# Fitting a nanobody to a PilZ domain

How does a binder cover oily side chains while satisfying the polar groups that lie among them? That is the problem posed by this site on a PilZ domain-containing protein from Piscirickettsia, where aromatic and aliphatic residues mix with exposed backbone and acidic side chains.

Target sequence: MGVLATVGASMRVRLCYTTTVDLAAAYLPFIQQGALFVATTDVLPMGTELELKLQLPDQSMTVVFGRVVWRVPVVTEMFDHIGVGVQLIGSAGIKIAQKIKNLLDEKQQ

Starting nanobody: QLQLVESGGGLVQAGGSMRLSCAASRNTIIIQMGWHRQAPGKQRELVAKIFSVKTSYADSVKGRFTISRDNTKNTVYLQMNSLKVEDTAVYYCAASTYESSDLYWGQGTQVTVSS

Here is the predicted structure of the unmutated complex.
């Protein structure tokens, strides 16, 4: 995954979560509308909008827009990975956040 | 300013148990939380951390300590079982907020384990 030049549109990122454990590890429920932590060395400024193509543990595929709202620029004792927190946005973001919550609740996180 | 308030420390016999709590003093979104400790004459060390549901522990406490988080109370806990004299230290809560990966620190709570 890398930073792509856009043509008046958001950059696109593919995220694949084959297990609820993988999804739970990336999901940040305490950010408004929920967020996903995306491990990346690409420099993504705060506020960058991304088009996320998500594969969820139930084998479903969906597209949702996200916005970078949090960054981890360096590895520390508290943070194992460089990356960004991507808040799910729009009406699709609300629906996907609820679906993620449901998937994680079914598996007894 | 965000303030972290630790509680639950004190004196306990070796082999005993103790639960530490750390609460944020205001409503803010806390992303990463963890516990560090500093024994006399030693450097501060990470004991446990929690990011979302993922937990991690120092080797010296693995199997004996459990970190957990209550998002509704903005509070993190450290359950310490099978305590040893070498667990004696000042325990510090650390957290990062929604706005930054920088850490905020509590003032610490003393845990003393007697033989």
């Amino acid at each position: 995954m890398g930073v792509l030049a856009t043509v008046g549109a958001s950059m696109r990122v593919r995220l694949c979560y084959t297990t609820t454990v993988d999804l739970a590890a990336a999901y940040l429920p305490f950010i408004q509308q929920g967020a996903l932590f995306v491990a990346t060395t690409d420099v993504l400024p705060m506020g960058t909008e991304l088009e996320l193509k998500l594969q969820l543990p139930d084998q479903s595929m969906t597209v949702v827009f996200g916005r970078v709202v949090w960054r981890v620029p360096v590895v520390t004792e508290m943070f194992d990975h460089i990356g960004v927190g991507v808040q799910l946005i729009g009406s699709a973001g609300i629906k996907i956040a609820q679906k993620i919550k449901n998937l994680l609740d079914e598996k007894q996180q | 300013q965000l303030q972290l308030v630790e509680s639950g420390g004190g004196l306990v016999q070796a082999g005993g148990s103790m639960r530490l709590s750390c609460a944020a003093s205001r409503n803010t979104i806390i992303i990463q939380m963890g516990w560090h400790r500093q024994a006399p004459g030693k450097q501060r060390e990470l004991v446990a951390k929690i990011f979302s549901v993922k937990t991690s522990y120092a080797d010296s406490v693995k199997g004996r300590f459990t970190i957990s988080r209550d998002n509704t109370k903005n509070t993190v806990y450290l359950q310490m079982n099978s305590l040893k004299v070498e667990d004696t230290a000042v325990y510090y809560c650390a957290a990062s907020t929604y706005e930054s990966s920088d850490l905020y620190w509590g003032q610490g709570t003393q845990v003393t384990v007697s033989s």

All structures and binding effects here come from computation, not experiment. Residues are numbered sequentially along each chain, without an antibody numbering scheme. Each mutant is built on and compared with the current lead, initially the starting nanobody.

## The binding loops and the surface around target Trp70

S100V changes a serine in CDR3, the nanobody's third binding loop, that only grazes target Trp70. Here's the takeaway: predicted binding deteriorates. The mutant cannot be placed reliably on the target, and so faint an original contact does not explain the loss.

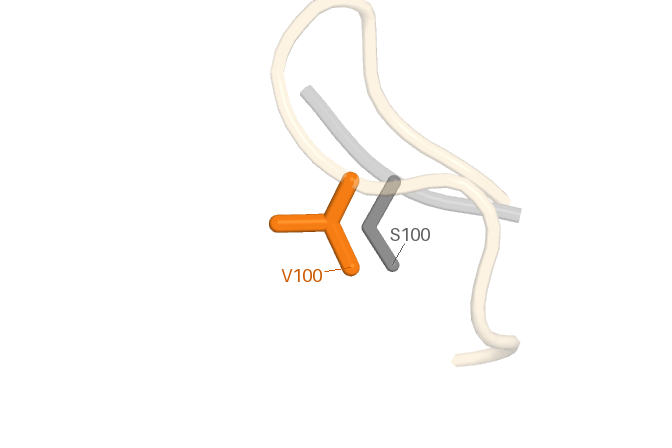
S100V, with the old side chain gray and the new one orange; target residues, blue in these close-ups, are too distant to appear here. Each close-up shows one of several predicted models, with close polar atoms joined by dashes; the discussion ignores those that don't recur across predictions.

S52D replaces a CDR2 serine that hydrogen-bonds to the backbone of target Ala24 and Tyr27, while Y98F alters a CDR3 tyrosine resting on target Ile31 and Val69. Swap in both and the nanobody ends up a weaker binder in the model. Its new contacts are uncertain. Aspartate cannot donate a hydrogen bond as serine does, though losing the tyrosine hydroxyl could also matter.

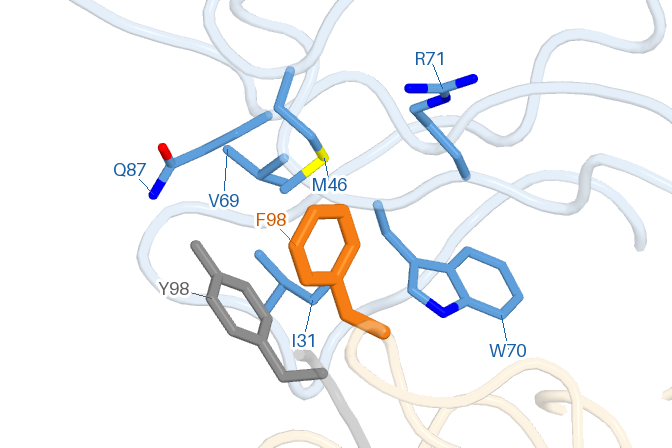
Y98F, laid onto the earlier design's pose, near target Ile31, Val69 and Trp70.

S100E and S101R put charges on neighboring serines, the first brushing target Trp70 and the second lying against target Phe79. Introduce them and what you get is a predicted decline in binding. No dependable bound structure emerges, but long, charged side chains may be costly to strip of water beside these rings.

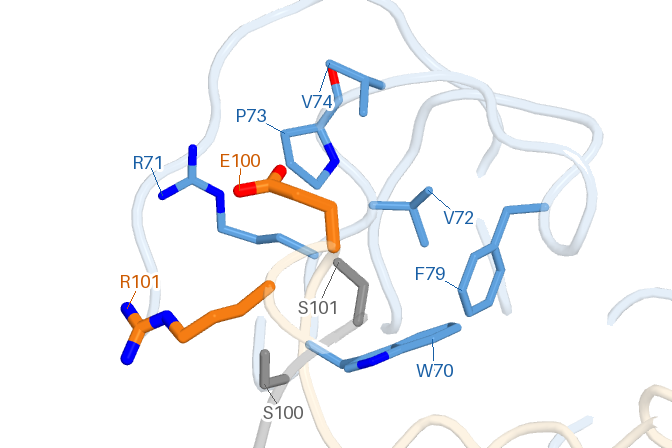
S100E and S101R, overlaid on the earlier design's pose, with target Trp70, Arg71, Val72 and Phe79.

S52M removes the hydroxyl that bonds to the backbone of target Ala24 and Tyr27, and S101I enlarges the serine against target Phe79. The takeaway for this pair: modelled binding deteriorates. The geometry is unresolved, although either hydrophobic replacement could crowd a space that serine fits.

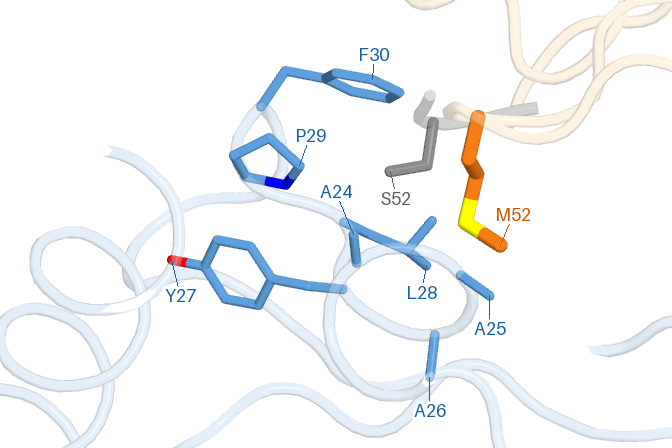
S52M beside the target stretch from Ala24 to Phe30.

## Contacts with target Phe30, Met78 and their neighbors

I29Y puts an aromatic ring in place of a CDR1 isoleucine nestled against target Phe30 and Ile31. Swap it in and the nanobody is expected to bind more weakly. There is no trustworthy placement to inspect, but tyrosine may be too long and rigid for this spot.

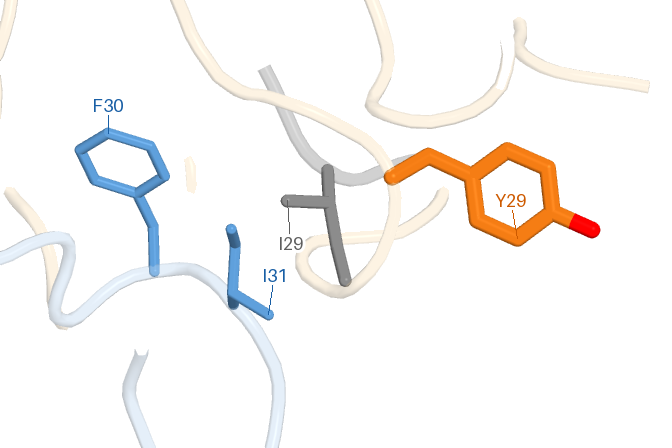
I29Y with target Phe30 and Ile31.

M33L changes a CDR1 methionine that just reaches target Met78. Introduce it and you get essentially no shift in predicted binding. Leucine makes the same glancing contact, as might be expected of a conservative exchange at the margin. The mutation is not kept.

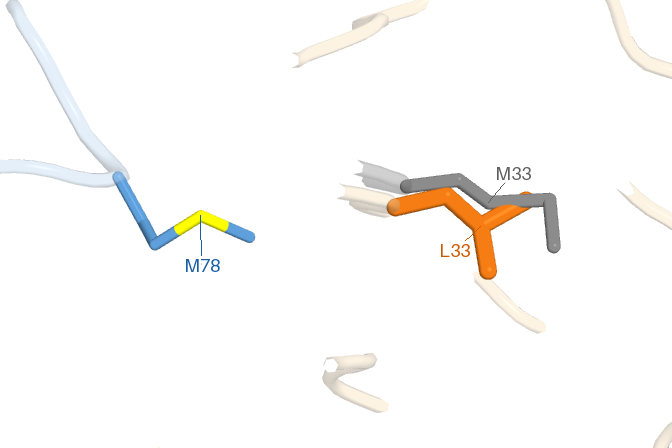
M33L with target Met78.

K49R alters a CDR2 lysine with several jobs: a hydrogen bond to the backbone of target Glu77, contact with Met78 and a salt bridge to Asp80. Alongside it, S52T adds a methyl to the serine bonded to target Ala24 and Tyr27. Here's the takeaway: computed binding deteriorates. The binding mode is uncertain. Since charge and hydroxyl both survive, shape probably matters at one position or both.

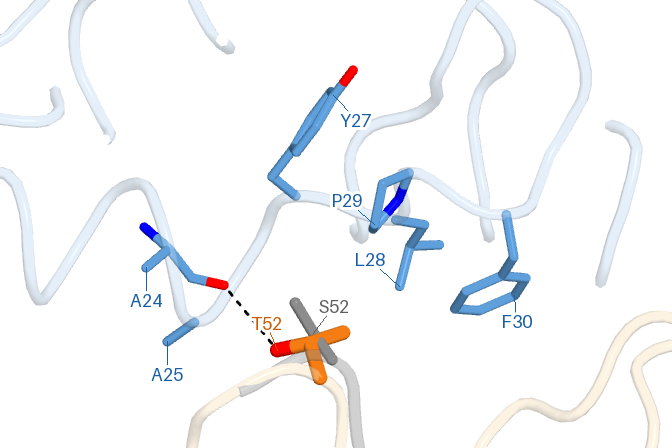
S52T near target Ala24, Tyr27 and Phe30.

The next mutant pairs S52D with Y98H, changing the serine bonded to target Ala24 and Tyr27 and the tyrosine against target Ile31 and Val69. Swap these in and the result is a weaker predicted binder, with no reliable view of its contacts. Aspartate is the common suspect here and in the Y98F pairing, but it is never tested alone.

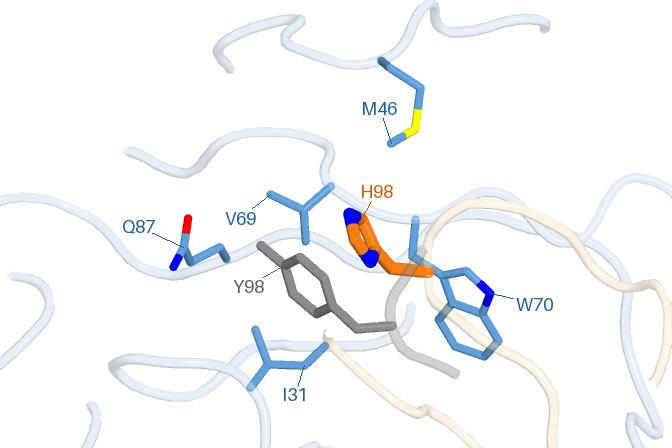
Y98H near target Ile31, Val69 and Trp70.

K49V replaces the lysine that engages target Glu77, Met78 and Asp80, while S101M lengthens the serine beside target Phe79. Introduce both and you get a decline in modelled binding. The complex is poorly defined, but valine cannot form the lysine's salt bridge, which is one plausible cost.

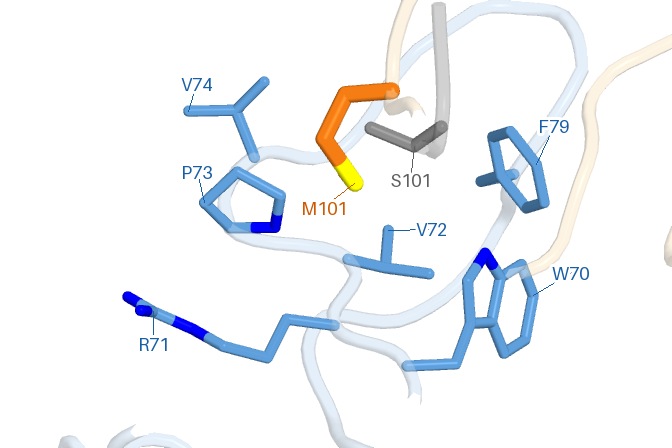
S101M, superimposed on the earlier design's pose, among target Trp70, Val72, Pro73 and Phe79.

S52L changes the serine bonded to target Ala24 and Tyr27, and S96R changes a CDR3 serine touching target Phe79. The takeaway: binding is predicted to deteriorate. No convincing arrangement emerges. Both replacements are much larger than serine, so either could hold the surfaces apart.

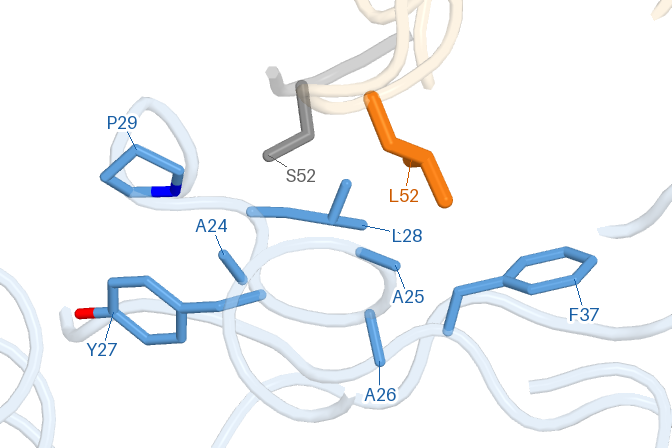
S52L with target Ala24, Tyr27, Leu28 and Phe37.

S101D alone places a negative charge where serine meets target Phe79. Swap it in and the nanobody ends up weaker in predicted binding. Its contacts cannot be assigned, but partly burying a carboxylate against a nonpolar ring is a likely penalty.

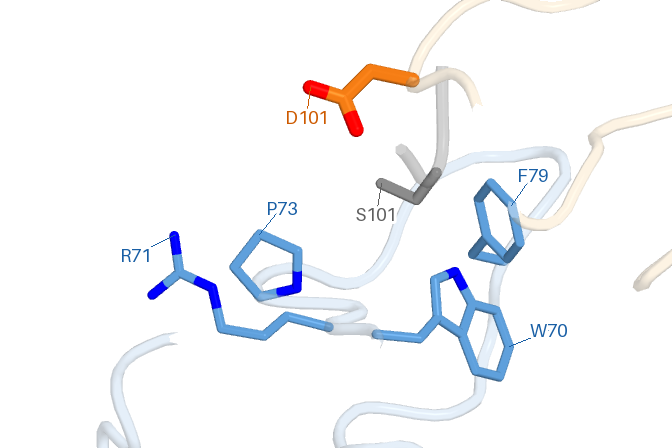
S101D near target Trp70, Arg71, Pro73 and Phe79.

I30N and M33T make two CDR1 residues more polar; the originals only skim target Phe30 and Met78, respectively. Introduce them and what you get is a computed decline in binding, so the starting nanobody remains the current lead. No clear bound structure results, and the original contacts explain little. These side chains may help support the nanobody's own loop.

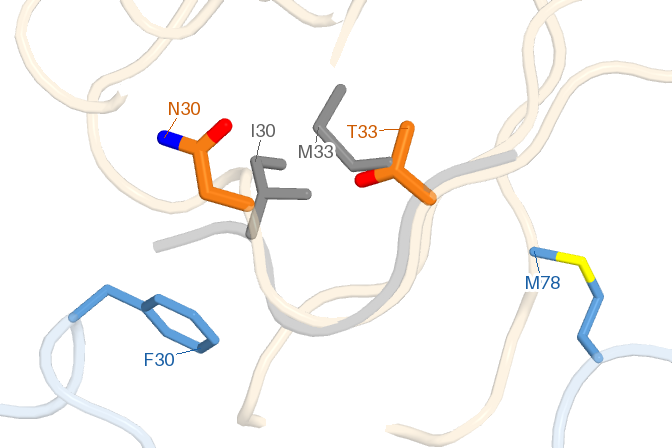
I30N and M33T, laid onto the earlier design's pose, with target Phe30 and Met78.

## The hydrophobic patch at target Leu28, Phe30 and Trp70

I31M changes the nanobody's Ile31, which sits against target Phe30, Ile31 and Trp70. F51M changes a CDR2 phenylalanine contacting target Leu28, Phe37 and Trp70. Here's the takeaway: predicted binding improves, and this mutant becomes the current lead.

Nanobody Met31 keeps the same partners, while Met51 retains target Leu28 and Trp70 but leaves Phe37. Nanobody Ser52 loses its bond to target Ala24 and now touches target Phe30, which nanobody Arg69 releases. Nanobody Ser101 gains target Val72. Flexible methionines may settle more comfortably into this patch, though neither can be credited separately.

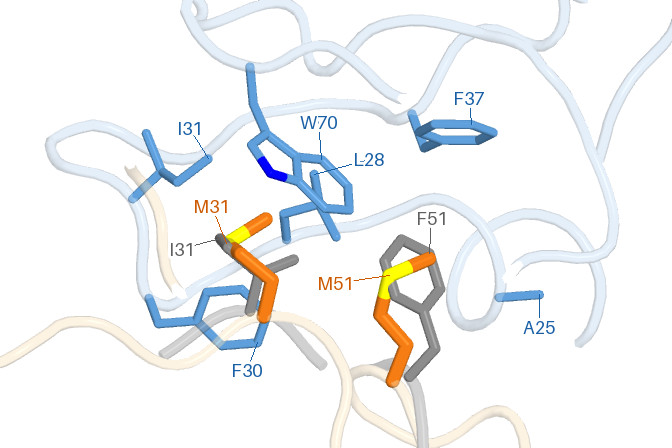
I31M and F51M among target Leu28, Phe30, Ile31, Phe37 and Trp70.

## The surface from target Val69 to Phe79

S96V changes the serine against target Phe79, and S101E the serine now touching target Val72 and Phe79. Swap in both and the nanobody ends up a far weaker binder in the model, with no well-defined placement. Glutamate may carry the same charge penalty suggested for S101D, and the branched valine could add crowding.

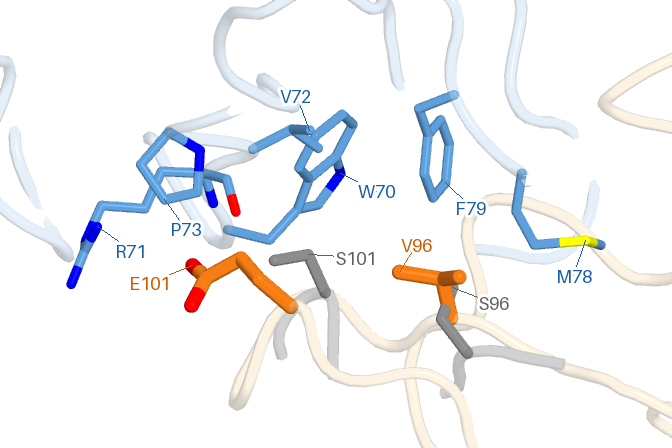
S96V and S101E with target Trp70, Val72, Met78 and Phe79.

S96A simply removes the hydroxyl from a serine that meets target Phe79. Introduce it and you get an improvement in predicted binding, so it joins the current lead. Alanine keeps that contact, while nanobody Gln32 stops packing against target Met78. A small nonpolar group probably suits the ring better than a hydroxyl does, without the bulk of valine or arginine.

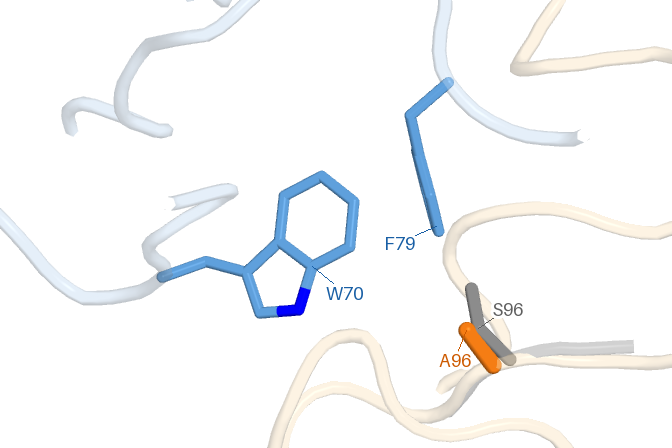
S96A beside target Trp70 and Phe79.

Q32R replaces a CDR1 glutamine that hydrogen-bonds to the backbone of target Met78 and rests on Phe79. Y98R replaces a tyrosine that by now only brushes target Val69 and Trp70. The takeaway: computed binding improves, and both mutations enter the current lead.

Nanobody Arg32 preserves the glutamine's contacts and adds packing against target Met78. Nanobody Arg98 lies on target Ile31 and Val69, while nanobody Ile29 loses target Phe30. Neither arginine shows a salt bridge, so the benefit may come from the reach of one or both long side chains.

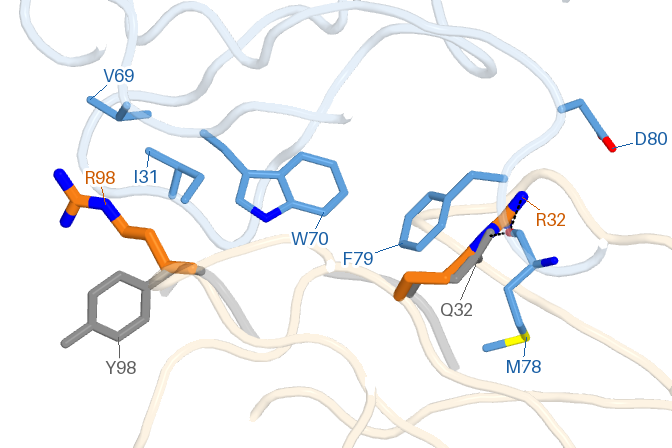
Q32R and Y98R with target Ile31, Val69, Trp70, Met78, Phe79 and Asp80.

S101G removes the side chain that touches target Val72 and Phe79. Swap it in and the nanobody ends up a far weaker predicted binder, so the current lead stands. Glycine makes no lasting target contact, nanobody Ser100 loses a backbone hydrogen bond to target Trp70, and nanobody Arg98 shifts from target Ile31 to Trp70. Lost packing and extra flexibility probably unsettle the loop.

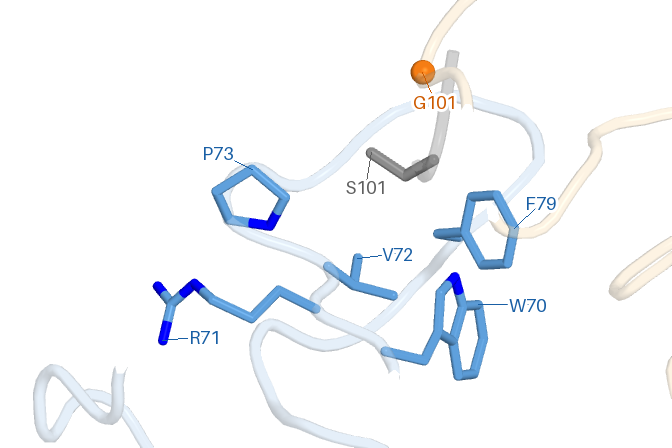
S101G near target Trp70, Val72 and Phe79.

## The whole interface

The best design carries I31M, Q32R, F51M, S96A and Y98R. It is predicted to bind far better than the starting nanobody, with moderate confidence in the modelled interface.

Final sequence: QLQLVESGGGLVQAGGSMRLSCAASRNTIIMRMGWHRQAPGKQRELVAKIMSVKTSYADSVKGRFTISRDNTKNTVYLQMNSLKVEDTAVYYCAAATRESSDLYWGQGTQVTVSS

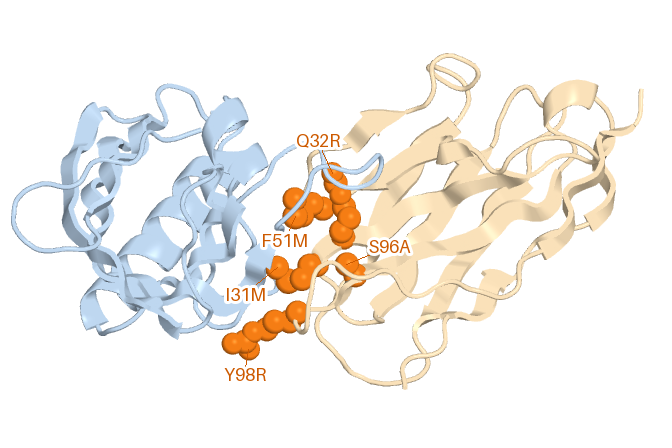
The final complex, with the target pale blue, the nanobody pale orange and the side chains that differ from the start as orange spheres.

The predictions favor flexible hydrophobic side chains, Met31 and Met51 together, over the target's Leu28, Phe30, Ile31 and Trp70. They also favor the nanobody pair Arg32 and Arg98, reaching target Met78 and Phe79 on one side and Ile31 and Val69 on the other. Close to target Phe79, they prefer small nanobody residues: alanine at 96 and serine at 101.

Polar contacts complete the modelled fit. Nanobody Lys49 engages target Glu77 and Asp80, nanobody Ser52 bonds to the backbone of target Tyr27, and the CDR3 backbone at Thr97 and Ser100 bonds to target Trp70. Every mutant that replaces Lys49 or Ser52 fares worse, though always with a second mutation present.

On the nanobody, the predictions argue most directly against tyrosine at 29, valine at 100, and aspartate or glycine at 101. Less certainly, because the evidence comes from paired mutations, they discourage added bulk at 52, 96 and 101, and polar replacements at 30 and 33.